# Antibody mutations at the surface of FliJ

The target is the flagellar export protein FliJ from Streptosporangiales: MNATLTVVRQLGQLSRELDKAVEELGKAELEAVDAEADYKVAYSKAFREAEGPVEDRKQIATAQTDDLFRVWGKAVAVVRLQREHIKALHARIDVGRTIQSTARAEMALAGSGVTP

The starting antibody Fv, numbered sequentially along each chain, is: VH: EVQLQESGPSLVKPSQTLSLTCSVTGDSITIGYWSWIRKFPGNKLEYMGYIDNDGDTEYHPSLKSRISITRDTSKNQYYLQLNSVTTEDTATYYCARPRLDYWGQGTSVTVSS VL: DIVLTQSPATLSVTPGDSVSLSCRASQSVGVFLHWYQQKSHESPRLLIKYADTLLSGIPSRFSGSGSGTDFTLSINSVETEDFGMYFCQQYSLAASTFGGGTKLEIK

Predicted complex (target, then binder):
């Protein structure tokens, strides 16, 4: 009885943590989209303005947008980290559900008079 | 809805350290980069620096020797420290979110003996 | 440091006029130039990024042009809510600098 109530309380906490983590993932994805757009717009405009052979213009545009490229890379890394965090929360919820299901099955067997 | 609120002392004596707090709600400071900017009397704006999602900082070269930006992710706050202030550091200080598309209300700081 | 010179310092107009605000860089900044508006007792608001890209929610009467060293913010048919300070910024993350501003005021 007390162990069952503890599991129910833990599942409630994990559900709230999962809701928060999903909200955080959404914010991280929006930042990654914005950082990608900033980089691509800036690169396109820098390349269009640059003069000379195509390869030289690529080098100029790359040099002028390096900081934006790194900001985008970090934003993508945050998205990946948040996805792994959500996977971990799901795994913990699955463990809790298995414990609860096992406890219900044991109670049903005890009530029917069947013992292993 | 995102909100940024600067707080700290309005008066600081020369040679002391200016310490300000930016309290953020509606966004997480662990996502993107978060900035400090100041506006001097006479309407001159100066970008001071930022702290990013990793806690890495970049500062304006003119301030690098005396500026520090830090954070407390559990409070969703980030901080400005400016050492050895002079009357030339009298300004309104703003915090701003990534891309500077939203700024706090600003806090006025006077450096005077 | 890259110096941005805004002109004129003050521009007095009647609502309905069309105006142009100038920002000139001491050396080429390519297209890395942003425009901000600051009204009295308010914080700066980003209007235009990368010389000519209007932010969502900003009225279409605002436009930007230029590259390299010469940039222009244009307001087609000024409205009463447009009066205030306008700043340009050359964008280099921590090495960014701002112009001295143009005050747009009612005549």
């Amino acid at each position: 009885m007390n162990a069952t109530l503890t599991v129910v309380r833990q599942l409630g906490q994990l559900s709230r943590e999962l809701d928060k983590a999903v909200e955080e993932l959404g914010k991280a994805e929006l930042e990654a989209v914005d950082a990608e757009a900033d980089y691509k717009v800036a690169y396109s405009k820098a390349f269009r303005e640059a003069e000379g052979p195509v390869e030289d213009r690529k080098q100029i545009a790359t040099a002028q947008t390096d900081d934006l490229f790194r900001v985008w890379g970090k934003a993508v890394a945050v998205v990946r980290l948040q996805r792994e965090h959500i996977k971990a929360l799901h795994a913990r919820i699955d463990v809790g559900r298995t414990i609860q299901s096992t406890a219900r099955a044991e109670m049903a067997l005890a009530g029917s008079g069947v013992t292993p | 809805e995102v909100q940024l609120q600067e707080s700290g002392p309005s008066l600081v004596k020369p040679s002391q350290t200016l310490s300000l707090t930016c309290s953020v709600t509606g966004d997480s400071i662990t996502i993107g980069y978060w900035s400090w900017i100041r506006k001097f009397p006479g309407n001159k704006l100066e970008y001071m620096g930022y702290i990013d999602n990793d806690g890495d900082t970049e500062y304006h070269p003119s301030l690098k020797s005396r500026i520090s930006i830090t954070r407390d992710t559990s409070k969703n706050q980030y901080y400005l420290q400016l050492n050895s202030v002079t009357t030339e550091d009298t300004a309104t200080y703003y915090c701003a979110r990534p891309r500077l598309d939203y700024w706090g209300q600003g806090t006025s700081v006077t450096v005077s003996s | 440091d890259i110096v941005l010179t805004q002109s004129p310092a003050t521009l007095s107009v009647t609502p309905g006029d069309s105006v142009s605000l100038s920002c000139r860089a001491s050396q080429s900044v390519g297209v890395f130039l942003h425009w901000y508006q600051q009204k009295s007792h308010e914080s700066p608001r980003l209007l235009i990024k990368y010389a000519d890209t209007l932010l969502s929610g900003i009225p279409s009467r605002f436009s930007g042009s230029g590259s390299g060293t010469d940039f222009t913010l244009s307001i087609n048919s000024v409205e009463t809510e447009d009066f205030g300070m306008y700043f340009c910024q050359q964008y280099s993350l921590a090495a960014s600098t701002f112009g001295g501003g143009t005050k747009l005021e009612i005549k």

All structures and binding effects here come from computation, not experiment.

## CDR-H1, CDR-H3 and CDR-L2

Heavy-chain S28, in CDR-H1, grazes the target's E24. Does S28T undermine what the starting design, our first reference, does well? No, it is predicted to keep pace. Threonine brushes the target's E24 and K27, while heavy-chain G26 loses its backbone hydrogen bond to that lysine. The extra methyl seems to bring no net gain, and S28 stays.

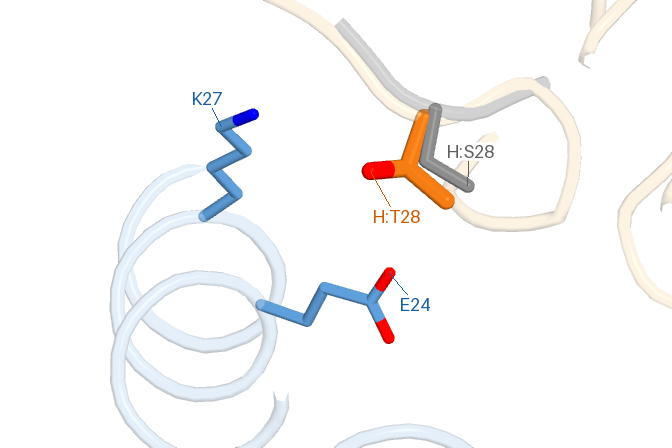
Heavy-chain S28T beside the target's E24 and K27, with the old side chain gray, the new one orange and target residues blue. Throughout, dashed lines are the polar contacts of just the one model drawn; the text goes by what most predictions agree on, which may be fewer bonds.

Heavy-chain R99, in CDR-H3, forms salt bridges with the target's E31 and D38 and lies against D34 and D38. Does R99K improve recognition? No, predicted recognition worsens sharply, and the variant has no reliable placement on FliJ. Lysine keeps the charge, so this acidic patch probably also needs arginine's reach and broad, hydrogen-bonding guanidinium group.

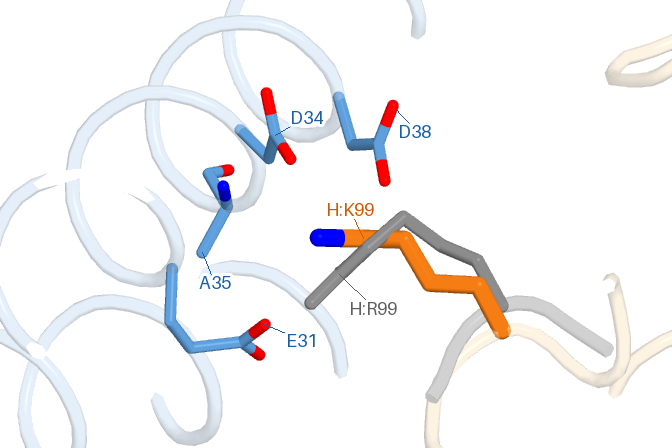
Heavy-chain R99K with the target's E31, D34, A35 and D38.

Light-chain D52, in CDR-L2, makes a salt bridge with the target's K45. Would the D52G variant outcompete the reference? No, it is predicted to lose badly, and its binding position is uncertain. Glycine removes the lysine's charge partner and may also loosen the loop.

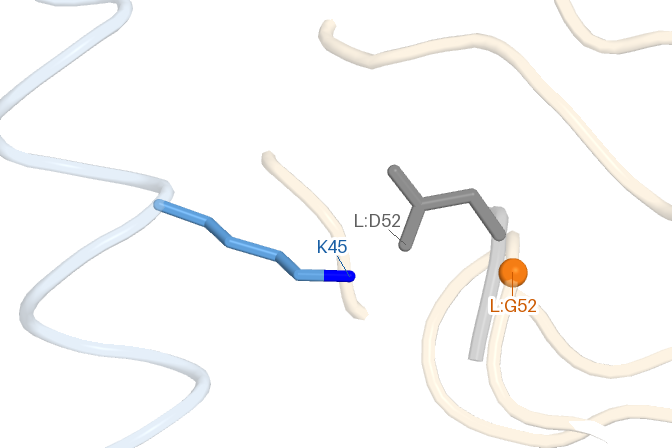
Light-chain D52G, overlaid on the reference pose, near the target's K45.

Heavy-chain D27, in CDR-H1, makes only glancing contact with the target's K27. Should we expect D27Q to boost binding? Yes, a boost is predicted. Glutamine packs against the lysine. Although opposite charges look attractive, the aspartate forms no salt bridge here, and a longer, neutral side chain may simply fit better. This variant becomes the reference.

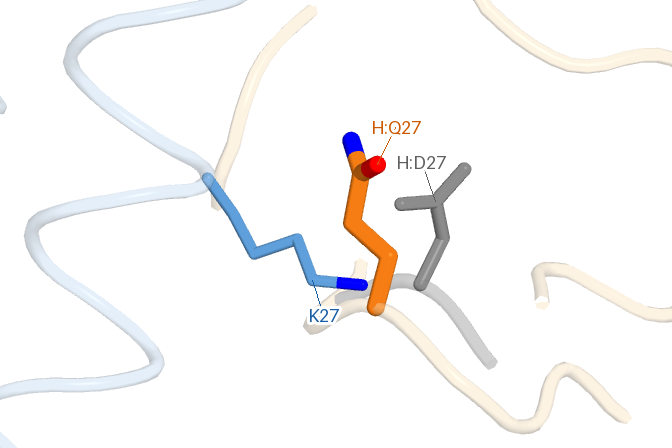
Heavy-chain D27Q beside the target's K27.

In this reference, heavy-chain R99 still bridges to the target's E31 and D38 and rests on D34. True or false: R99Q weakens binding? True, the variant is predicted to be much weaker, with no dependable pose. Glutamine can donate hydrogen bonds, but it lacks the charge and length that these carboxylates appear to need.

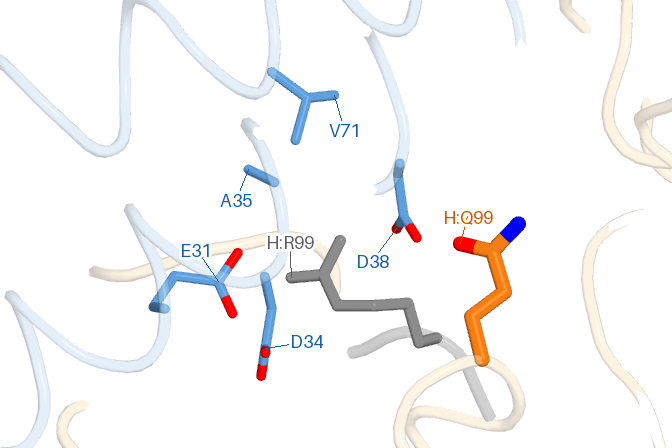
Heavy-chain R99Q, overlaid on the reference pose, with the target's E31, D34 and D38.

Does heavy-chain R99S, at the same acidic patch, undermine the reference? Yes, severely, according to the prediction, and no convincing complex emerges. A small hydroxyl side chain presumably cannot span the gap to the target's acids or offset their charge.

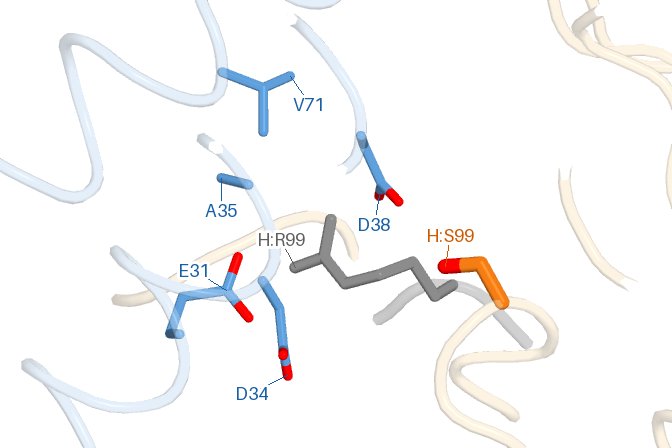
Heavy-chain R99S, overlaid on the reference pose, with the target's E31, D34 and D38.

## Along CDR-H1

Heavy-chain Y33 rests against the target's V71. Does Y33R confer better recognition? No, predicted recognition falls steeply, even though arginine keeps the V71 contact and adds a salt bridge to the target's D67. A new ion pair apparently cannot make up for tyrosine's rigid ring and hydroxyl.

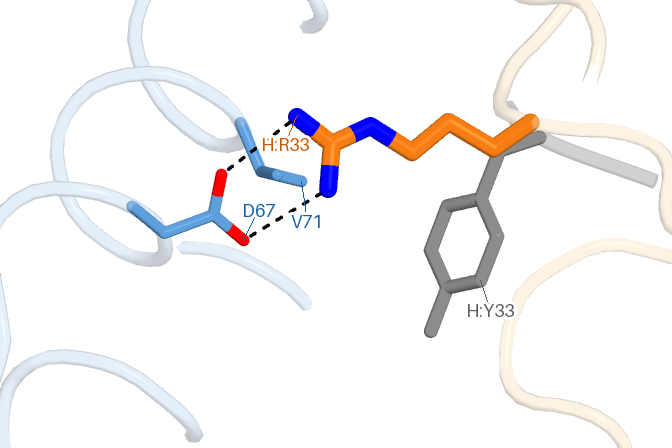
Heavy-chain Y33R with the target's D67 and V71.

Would heavy-chain Y33F, at that same contact with the target's V71, outcompete the reference? No, it is expected to lose. Phenylalanine still packs on the valine, so the contacts do not explain the decline. Only the hydroxyl is missing, which suggests that it contributes, perhaps by helping to position the ring.

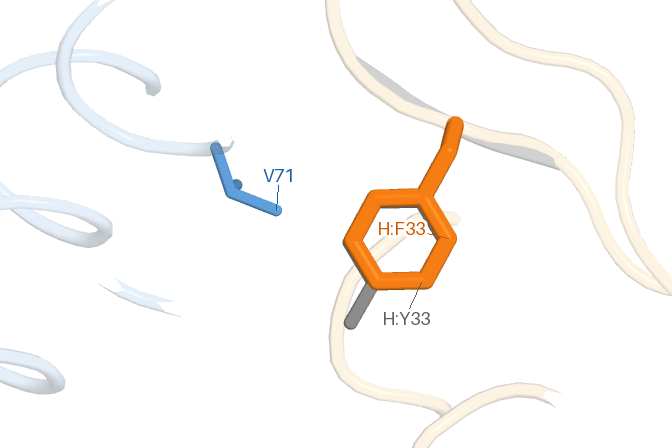
Heavy-chain Y33F beside the target's V71.

Next door, heavy-chain G32 just brushes the target's E31. Should we expect G32K to boost binding? No, expect a large decline, with no trustworthy pose. Lysine could in principle pair with glutamate, but there may be no room for it, or the loop may need glycine's backbone freedom.

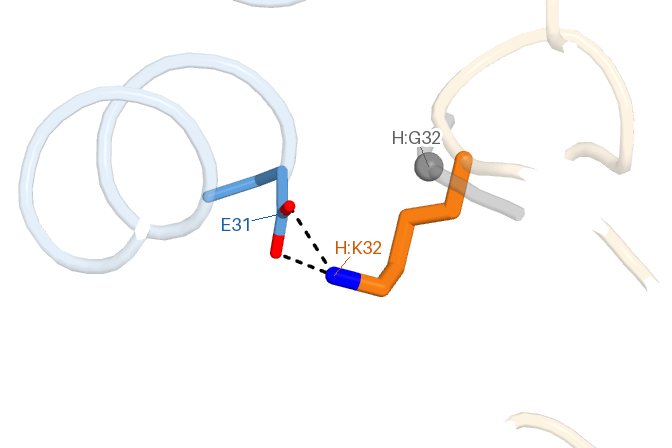
Heavy-chain G32K near the target's E31.

Heavy-chain S28 still only skims the target's E24. True or false: S28L makes a weaker binder? False, predicted binding barely shifts. Leucine packs against the glutamate, but a hydrophobic group probably gains little on this charged surface. With threonine also making little difference, the position looks tolerant. The reference keeps serine.

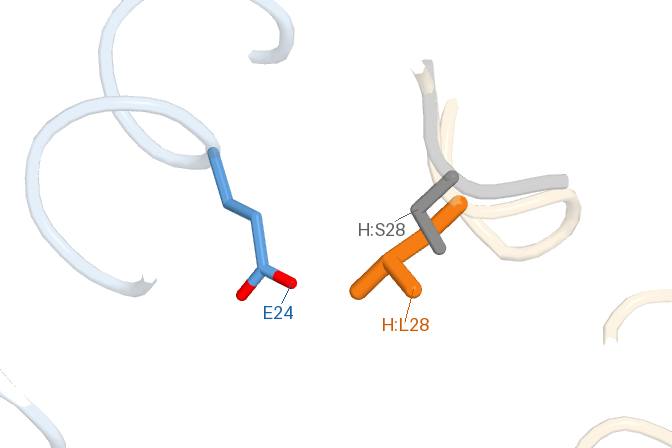
Heavy-chain S28L beside the target's E24.

## Loops facing the target's two helices

Light-chain L93, in CDR-L3, lies against the target's D67 and V71. Does L93P undermine the reference? No, it is predicted to hold level. Proline keeps the D67 contact and gives up V71, suggesting that leucine's reach to the valine adds little. With no gain from the mutation, leucine stays.

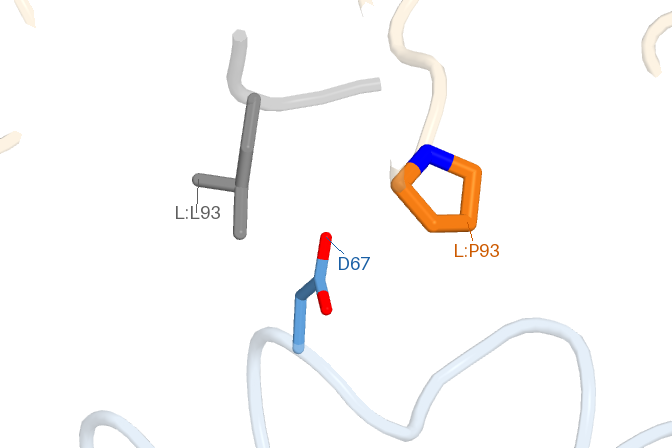
Light-chain L93P beside the target's D67, with the reference overlaid on the variant's pose.

Heavy-chain R99 pairs with the target's E31 and D38. Does R99K improve recognition now that heavy-chain D27Q is present? No, predicted recognition is again far poorer and the pose unresolved. The same result in both backgrounds strengthens the inference that positive charge alone is not enough.

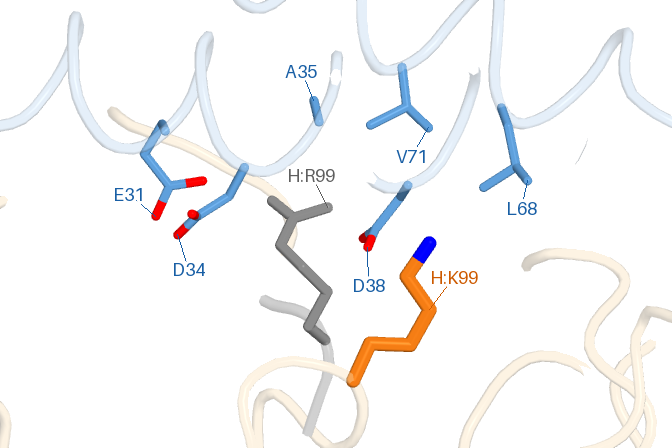
Heavy-chain R99K with target residues including E31, D34 and D38.

Would heavy-chain R99T, facing those same target acids, outcompete the reference? No, it is predicted to trail far behind, without a credible placement. Threonine is short and neutral and, like the other replacements, probably cannot reproduce arginine's hold on the carboxylates.

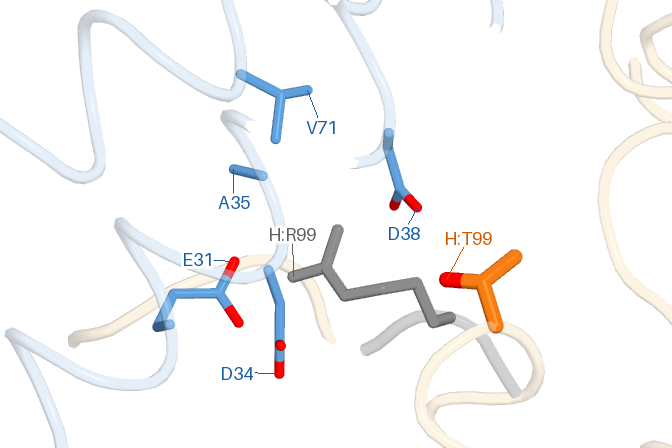
Heavy-chain R99T, overlaid on the reference pose, with the target's E31, D34 and D38.

Light-chain G30, in CDR-L1, has no consistent contact with FliJ. Should we expect G30S to boost binding? Yes, the prediction is a gain. Serine lightly touches the target's E49 and Q64. Light-chain F32 also gains packing on the target's A46 and light-chain T53 a hydrogen bond to its K45, while heavy-chain R99 loses the salt bridge to its D38. Serine's own contacts are so slight that the benefit may come from steadying the loop and reseating the light chain. This variant, carrying heavy-chain D27Q + light-chain G30S, becomes the reference.

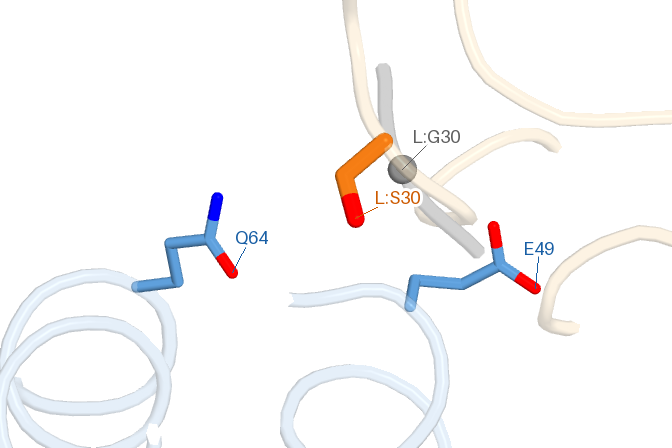
Light-chain G30S with the target's E49 and Q64.

Heavy-chain Y33 continues to sit against the target's V71. True or false: Y33L weakens binding? True, and the predicted loss is large. Leucine still meets the valine, but the interface shifts around it. Heavy-chain D54 loses its salt bridge to the target's K74, and heavy-chain P98 and R99 lose packing on the target's E31 and D38, respectively. R99 regains its bridge to D38 and light-chain Y50 gains contact with the target's L68, evidently without compensating. Every replacement at position 33 touches V71 yet fares worse, so tyrosine probably also helps organize its surroundings.

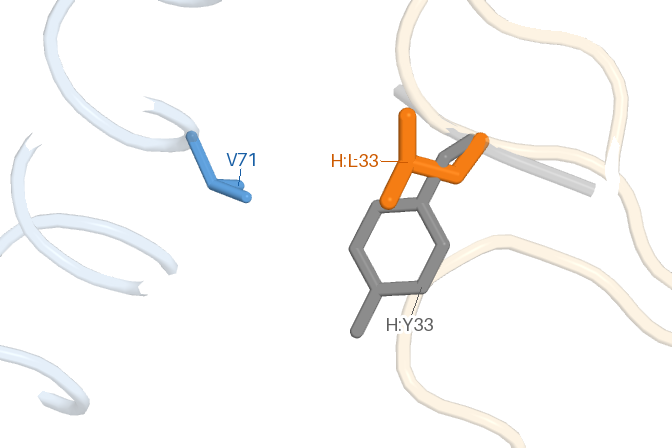
Heavy-chain Y33L beside the target's V71.

## The whole interface

The best design overall carries heavy-chain D27Q + light-chain G30S. It has a confidently modelled interface and is predicted to bind far better than the starting design.

Its sequence is: VH: EVQLQESGPSLVKPSQTLSLTCSVTGQSITIGYWSWIRKFPGNKLEYMGYIDNDGDTEYHPSLKSRISITRDTSKNQYYLQLNSVTTEDTATYYCARPRLDYWGQGTSVTVSS VL: DIVLTQSPATLSVTPGDSVSLSCRASQSVSVFLHWYQQKSHESPRLLIKYADTLLSGIPSRFSGSGSGTDFTLSINSVETEDFGMYFCQQYSLAASTFGGGTKLEIK

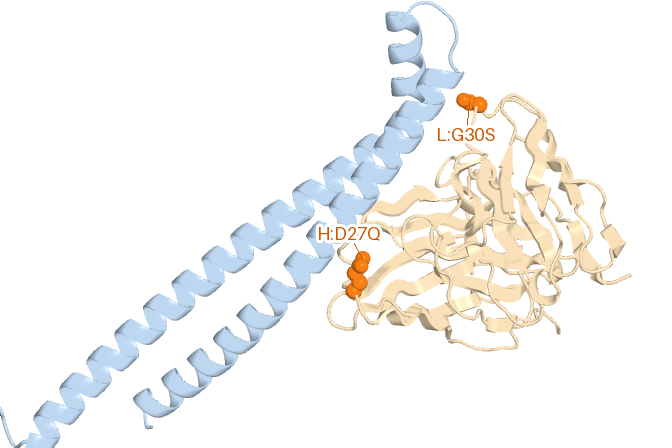
The final complex, with FliJ pale blue, the antibody pale orange and the side chains that differ from the start as orange spheres.

The predictions favor a binder that matches the charges along FliJ's helices with side chains of the right shape. They call for arginine at heavy-chain 99, paired with the target's E31 and lying against D34 and D38, and for aspartate at light-chain 52, paired with the target's K45. Heavy-chain D52, D54 and D56 form salt bridges with the target's K74, and light-chain F32, Y50 and Y91 supply aromatic packing, though no variant tests these residues.

They also favor tyrosine at heavy-chain 33 against the target's V71, glycine at heavy-chain 32, glutamine at heavy-chain 27 against the target's K27, and serine at light-chain 30 near the target's E49 and Q64. Heavy-chain 28 and light-chain 93 tolerate the mutations tried but gain nothing from them.

The predictions argue against replacing heavy-chain R99, even with lysine, stripping the side chain from light-chain D52, or trading heavy-chain G32 or Y33 for a positive residue merely because a target acid lies nearby.